Q: The target is a bacterial MoaD/ThiS family protein: MRFLLSNPFTKVAGKELELGLSHPVSLRELIGRLPSELVKMIHHGDSISDVELCAHVMFFNKVRLLRLDDFINDDDIVRVMLPPSGG

The starting binder is a nanobody: EVQLVESGGGLVQAGGSLRLSCAASGFTISNGYPYWYRQAPGKEREWVAAIDPVGHAKYADSVKGRFTISRDNSKNTVYLQMNSLKPEDTAVYYCNVRTFRGFPISHDYWGQGTQVTVSS

Where do they meet?

A: The nanobody covers target loops around H23, D46 and D69 to F71, plus the helix bearing target R28 and E29. Numbering is sequential along each chain, not an antibody scheme. All structures and effects here are a model's predictions, plausible but unmeasured.

Q: After D52N+K58Q+F103V, does the binder attach better?

A: Yes, it is predicted to, and this variant becomes the baseline. N52 hydrogen-bonds to target D69's backbone, Q58 reaches target P24 and N73, and the smaller V103 still meets target I31. Removing an acid beside target D69 may help, though no substitution is isolated.

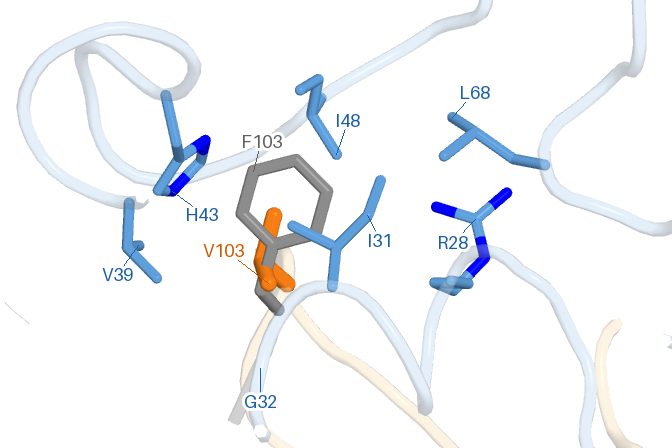
F103V, old side chain gray and new orange, with target I31, H43 and I48 in blue. These views use one predicted model apiece and draw its polar contacts as dashes; the description keeps to bonds found in a majority of the models.

Q: How does V54R+H56D change binding?

A: It boosts predicted binding, and both carry forward. V54 only grazes target D69, whereas R54 forms salt bridges with target D69 and D70. These apparently outweigh placing R54 near target R67 and D56 near target D70.

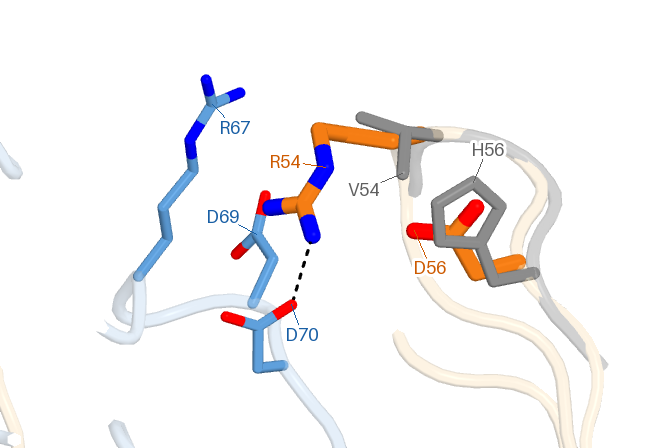
V54R+H56D with target R67, D69 and D70.

Q: Would P53Y+R54N make a poorer binder?

A: Yes, a poorer one in the model. Both new residues hydrogen-bond to target D69, but neutral bonds probably cannot replace arginine's salt bridges.

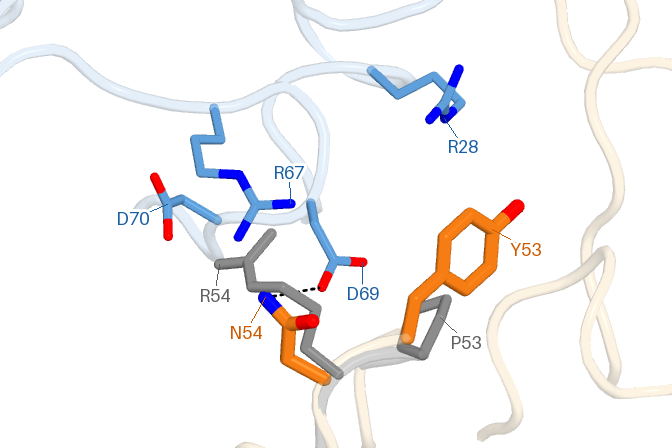
P53Y+R54N near target D69 and D70.

Q: If the baseline acquires Y33P+N52Y, which way does binding move?

A: Sharply downward, the model predicts, with no reliable placement of the binder. Proline cannot reproduce Y33's hydrogen bonds to target R28 and D69, and Y52 may crowd the target loop.

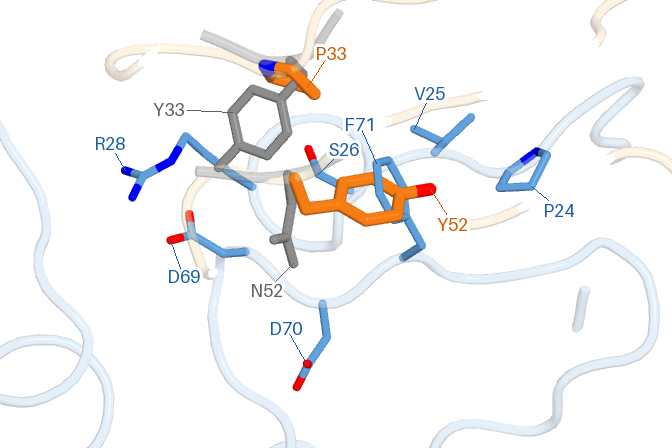
Y33P+N52Y laid onto the earlier pose, with target R28, D69 and F71.

Q: Does S30I+P104T improve attachment?

A: Yes, predicted attachment improves, making this the baseline. Neither position touches the target steadily, before or after. R101 gains packing against target D46 and R98 loses a hydrogen bond to target H23, which leaves the gain unexplained.

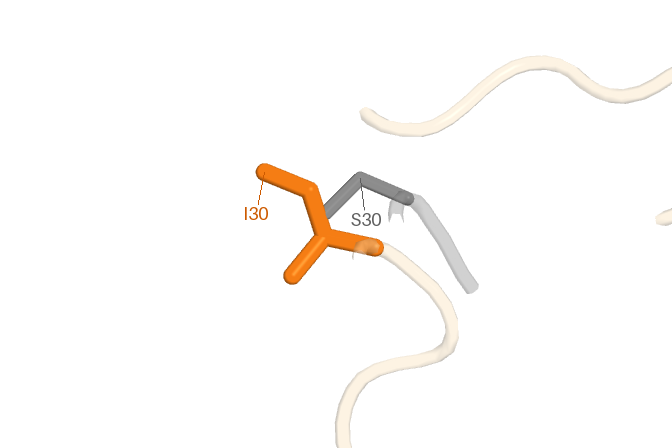
S30I, with no target residue close enough to draw.

Q: What does Q58E+S106E do?

A: It leaves predicted binding about as is, and neither is kept. E58 lies against target P24 and F71 as glutamine does, while position 106 stays off the interface.

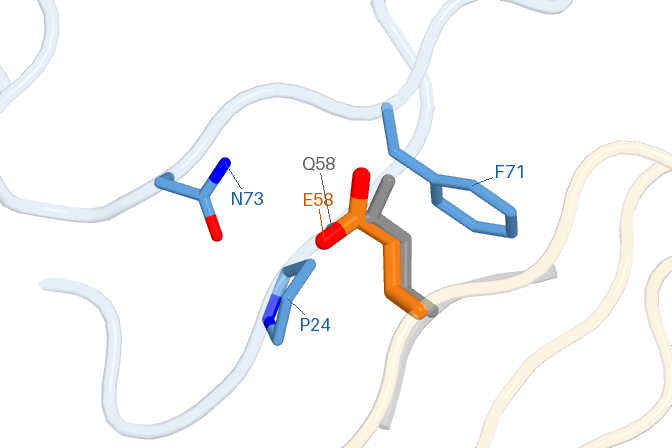
Q58E with target P24, F71 and N73.

Q: Suppose A50W+I51W+G102K is present. Is the binder poorer?

A: Yes, far poorer by prediction, and its pose is uncertain. A50 sits against target F71, and G102's backbone bonds to target R28 and D46, so these large replacements may not fit.

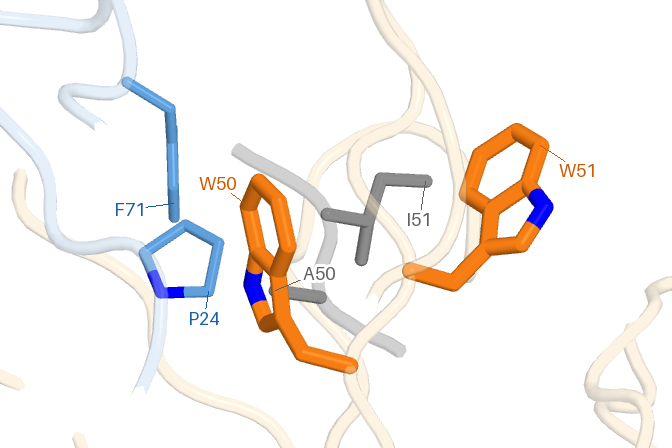
A50W+I51W with target P24 and F71.

Q: Where does R98D+F100H take binding?

A: Downward, in the prediction. H100 retains the packing against target R28 and E29, but position 98 trades its salt bridge with target E29 for likely repulsion.

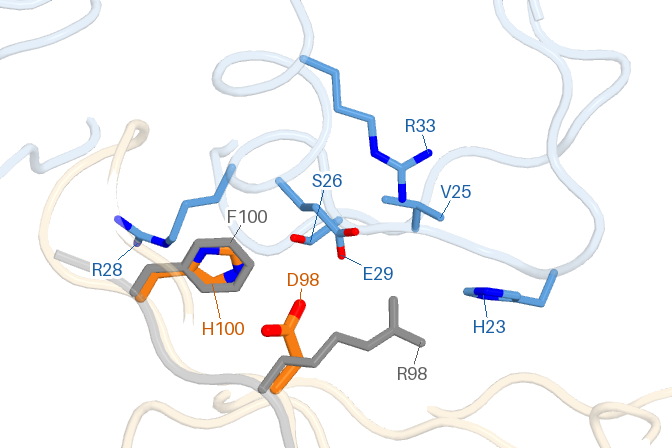
R98D+F100H with target R28, E29 and R33.

Q: Does the binder attach better with R54V+V103P?

A: No, it is expected to attach less well. V54 gives up the salt bridges to target D69 and D70. P103 still touches target I31, but neighboring G102 loses its bond to target R28.

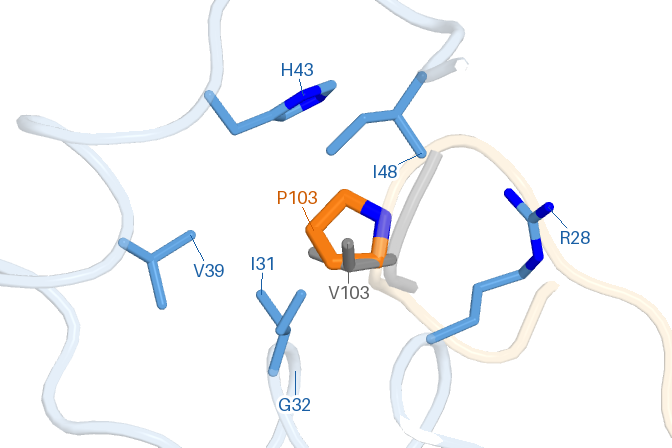
V103P with target I31 and H43.

Q: How does P53H+R54M+R101I affect binding?

A: It erodes modelled binding. H53 adds hydrogen bonds to target D69, but replacing both arginines removes salt bridges to target D69, D70 and D46. Packing seems a poor substitute for charge here.

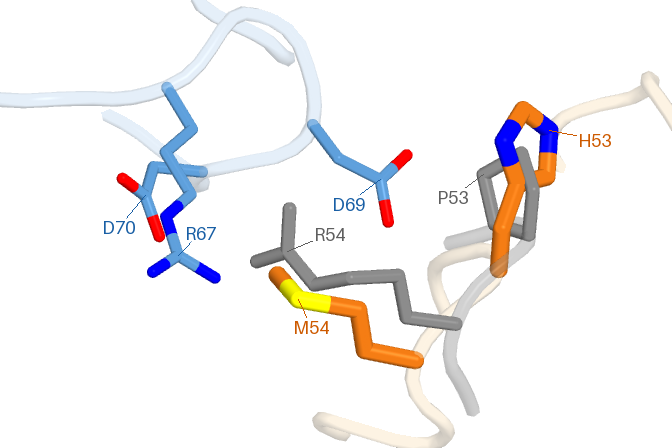
P53H+R54M with target R67, D69 and D70.

Q: Would R98D+F100M weaken the binder?

A: Yes, it is computed to be weaker. Methionine preserves position 100's contacts, while D98 again faces target E29. That shared charge reversal is the likeliest cause in both variants.

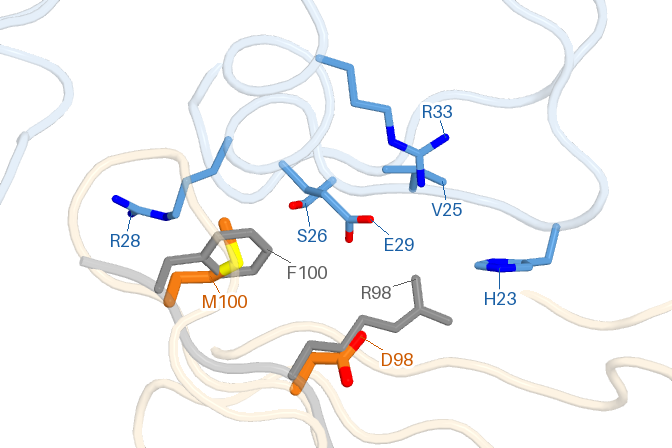
R98D+F100M with target R28 and E29.

Q: Which direction does binding go with R54S+R98D?

A: Steeply downward, by prediction. S54 offers only a hydrogen bond to target D69, and D98 puts acid beside acid, so two separate patches lose their salt bridges.

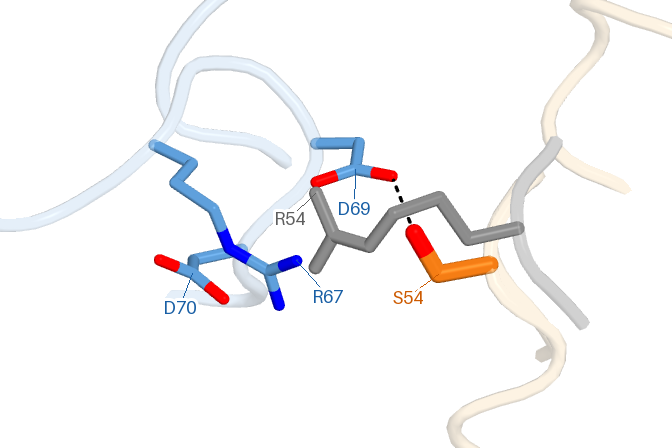
R54S with target R67, D69 and D70.

Q: Is attachment better after R54K+R98W?

A: No, predicted attachment is far worse. Lysine keeps the charge but pairs with target D50 instead of D69 and D70, and W98 makes no lasting contact.

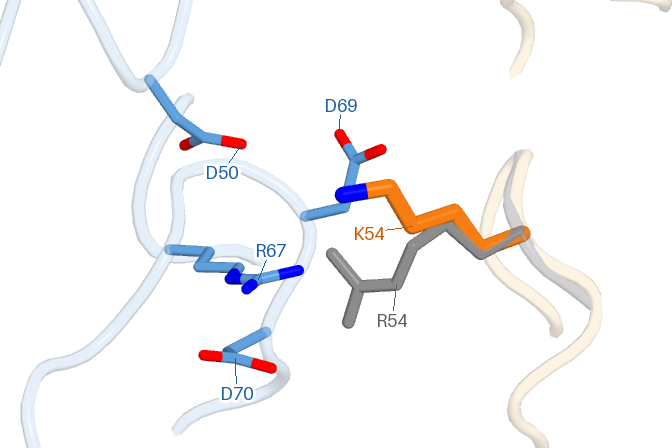
R54K with target D50, D69 and D70.

Q: What is the effect of Y33K+I51V+V103D?

A: It badly erodes predicted binding. K33 forms a salt bridge with target D69 but brings positive charge beside target R28, tyrosine's hydrogen-bond partner. D103 bonds to target H43 yet sets an acid against nonpolar target I31, probably at a cost. V51 remains peripheral.

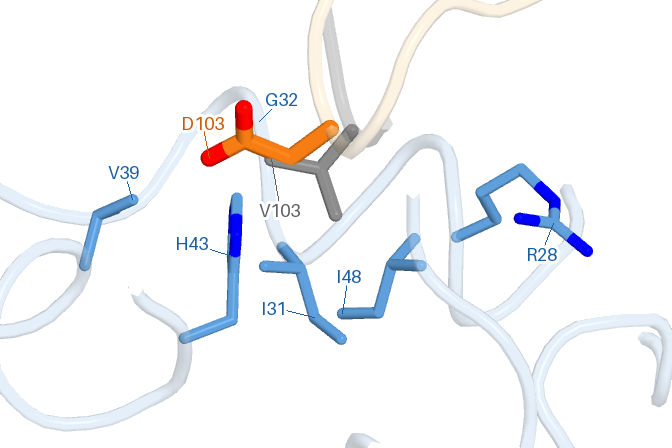
V103D with target I31, G32 and H43.

Q: Would the binder be poorer with I51P+D56N?

A: Yes, much poorer in the model, although N56 removes a like charge near target D70. Position 51 only brushes target F71, but proline may distort the binder's strand: N52 loses packing against target D69, and Y35 its contacts with target H23 and P24.

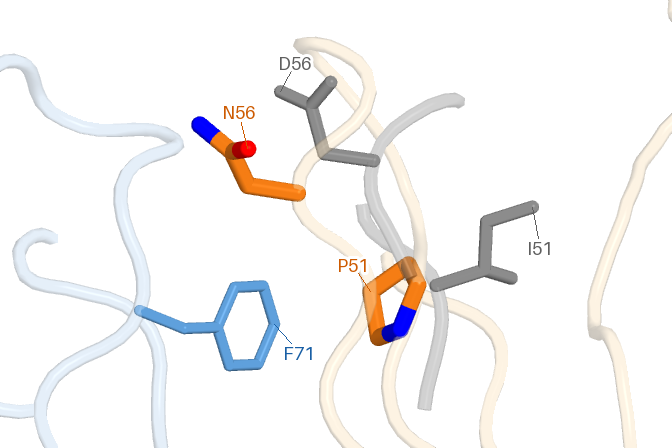
I51P+D56N with target F71.

Q: If the baseline takes I51M+F100D, where does binding go?

A: Downward, the model suggests. D100 gains a hydrogen bond to target S26, but replaces a ring resting on target E29 with a presumably repelling charge. M51, like isoleucine, hardly reaches the target.

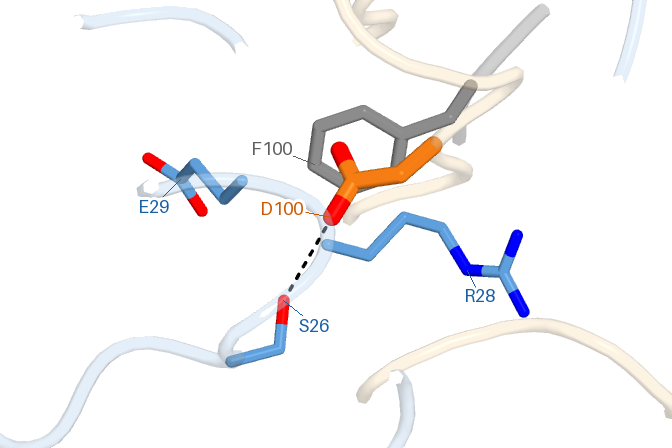
F100D with target S26, R28 and E29.

Q: Does N52Y+D56H make it attach better?

A: No, far less well, by prediction. Y52 lacks asparagine's hydrogen bond to target D69's backbone, and Y33 and P53 stop packing against that residue, suggesting crowding. H56 merely skims target F71.

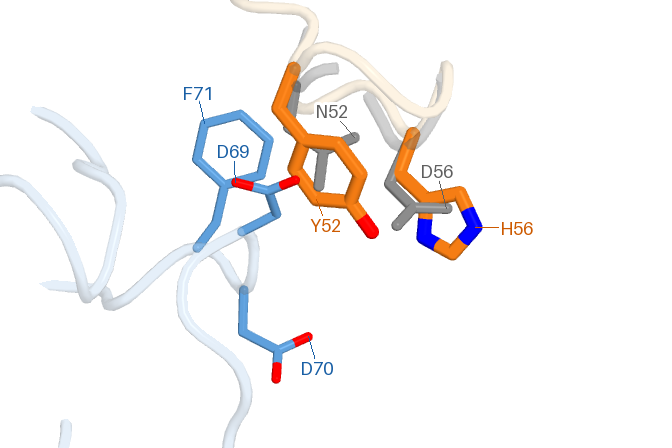
N52Y+D56H with target D69, D70 and F71.

Q: How does binding respond to P53L+R54L+G102D?

A: Computed binding weakens. Both leucines bond to target D69 through their backbones, but R54's salt bridges vanish. D102 gains hydrogen bonds to target H43 and I48 while losing glycine's to target D46, so its own effect is unclear.

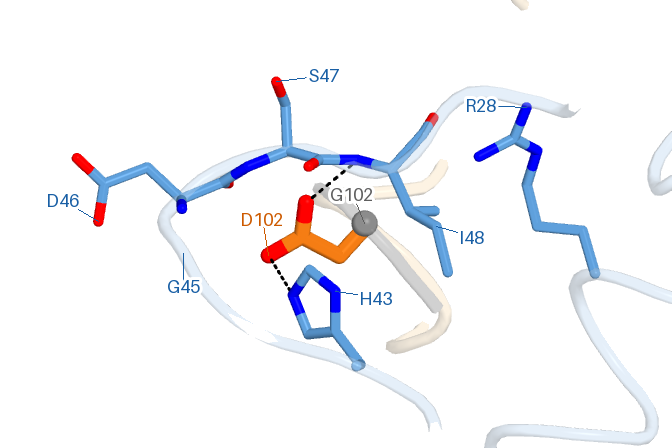
G102D with target H43, D46 and I48.

Q: Suppose it carries Y35W+I51A. Is it poorer?

A: Yes, it is predicted to be. W35 touches more of the target, adding V25 and F71, but loses tyrosine's hydrogen bond to target P24's backbone. A51 remains marginal at the interface and may support the binder's fold less well.

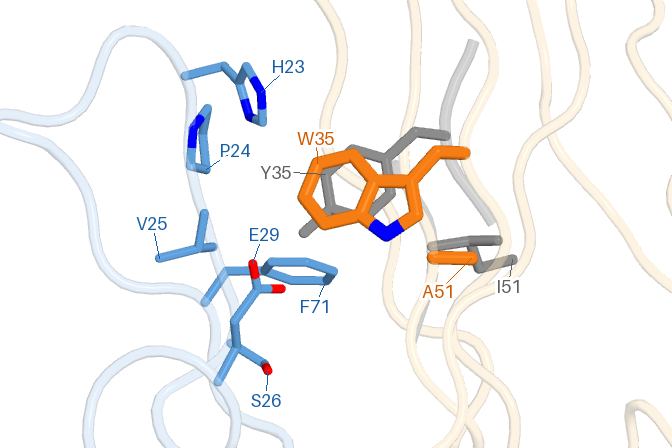
Y35W+I51A with target H23, P24, V25 and F71.

Q: Which design is best overall?

A: The one carrying S30I+D52N+V54R+H56D+K58Q+F103V+P104T, predicted to bind far better than the start, with a confidently modelled interface: EVQLVESGGGLVQAGGSLRLSCAASGFTIINGYPYWYRQAPGKEREWVAAINPRGDAQYADSVKGRFTISRDNSKNTVYLQMNSLKPEDTAVYYCNVRTFRGVTISHDYWGQGTQVTVSS

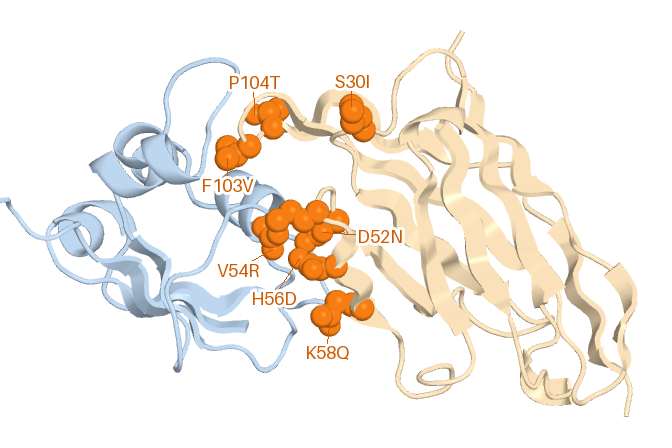
The final complex, target pale blue and binder pale orange, with side chains changed from the start as orange spheres.

Q: What does this target want from a binder?

A: The predictions favor arginines facing its acids: R54 at target D69 and D70, R98 at target E29 and, less certainly, R101 at target D46. They also favor neutral hydrogen bonders, with Y33 spanning target R28 and D69, and Y35 and N52 reaching the target backbone. Y37 and W47 cover target H23, small A50 meets target F71, F100 and V103 supply nonpolar packing along the helix, and G102 bonds through its backbone.

They disfavor acids at binder positions 98, 100 and 103, bulk at 50 and 52, lysine at 33, and proline at 33 or 51. Because every variant combines substitutions, each single-position preference remains an inference.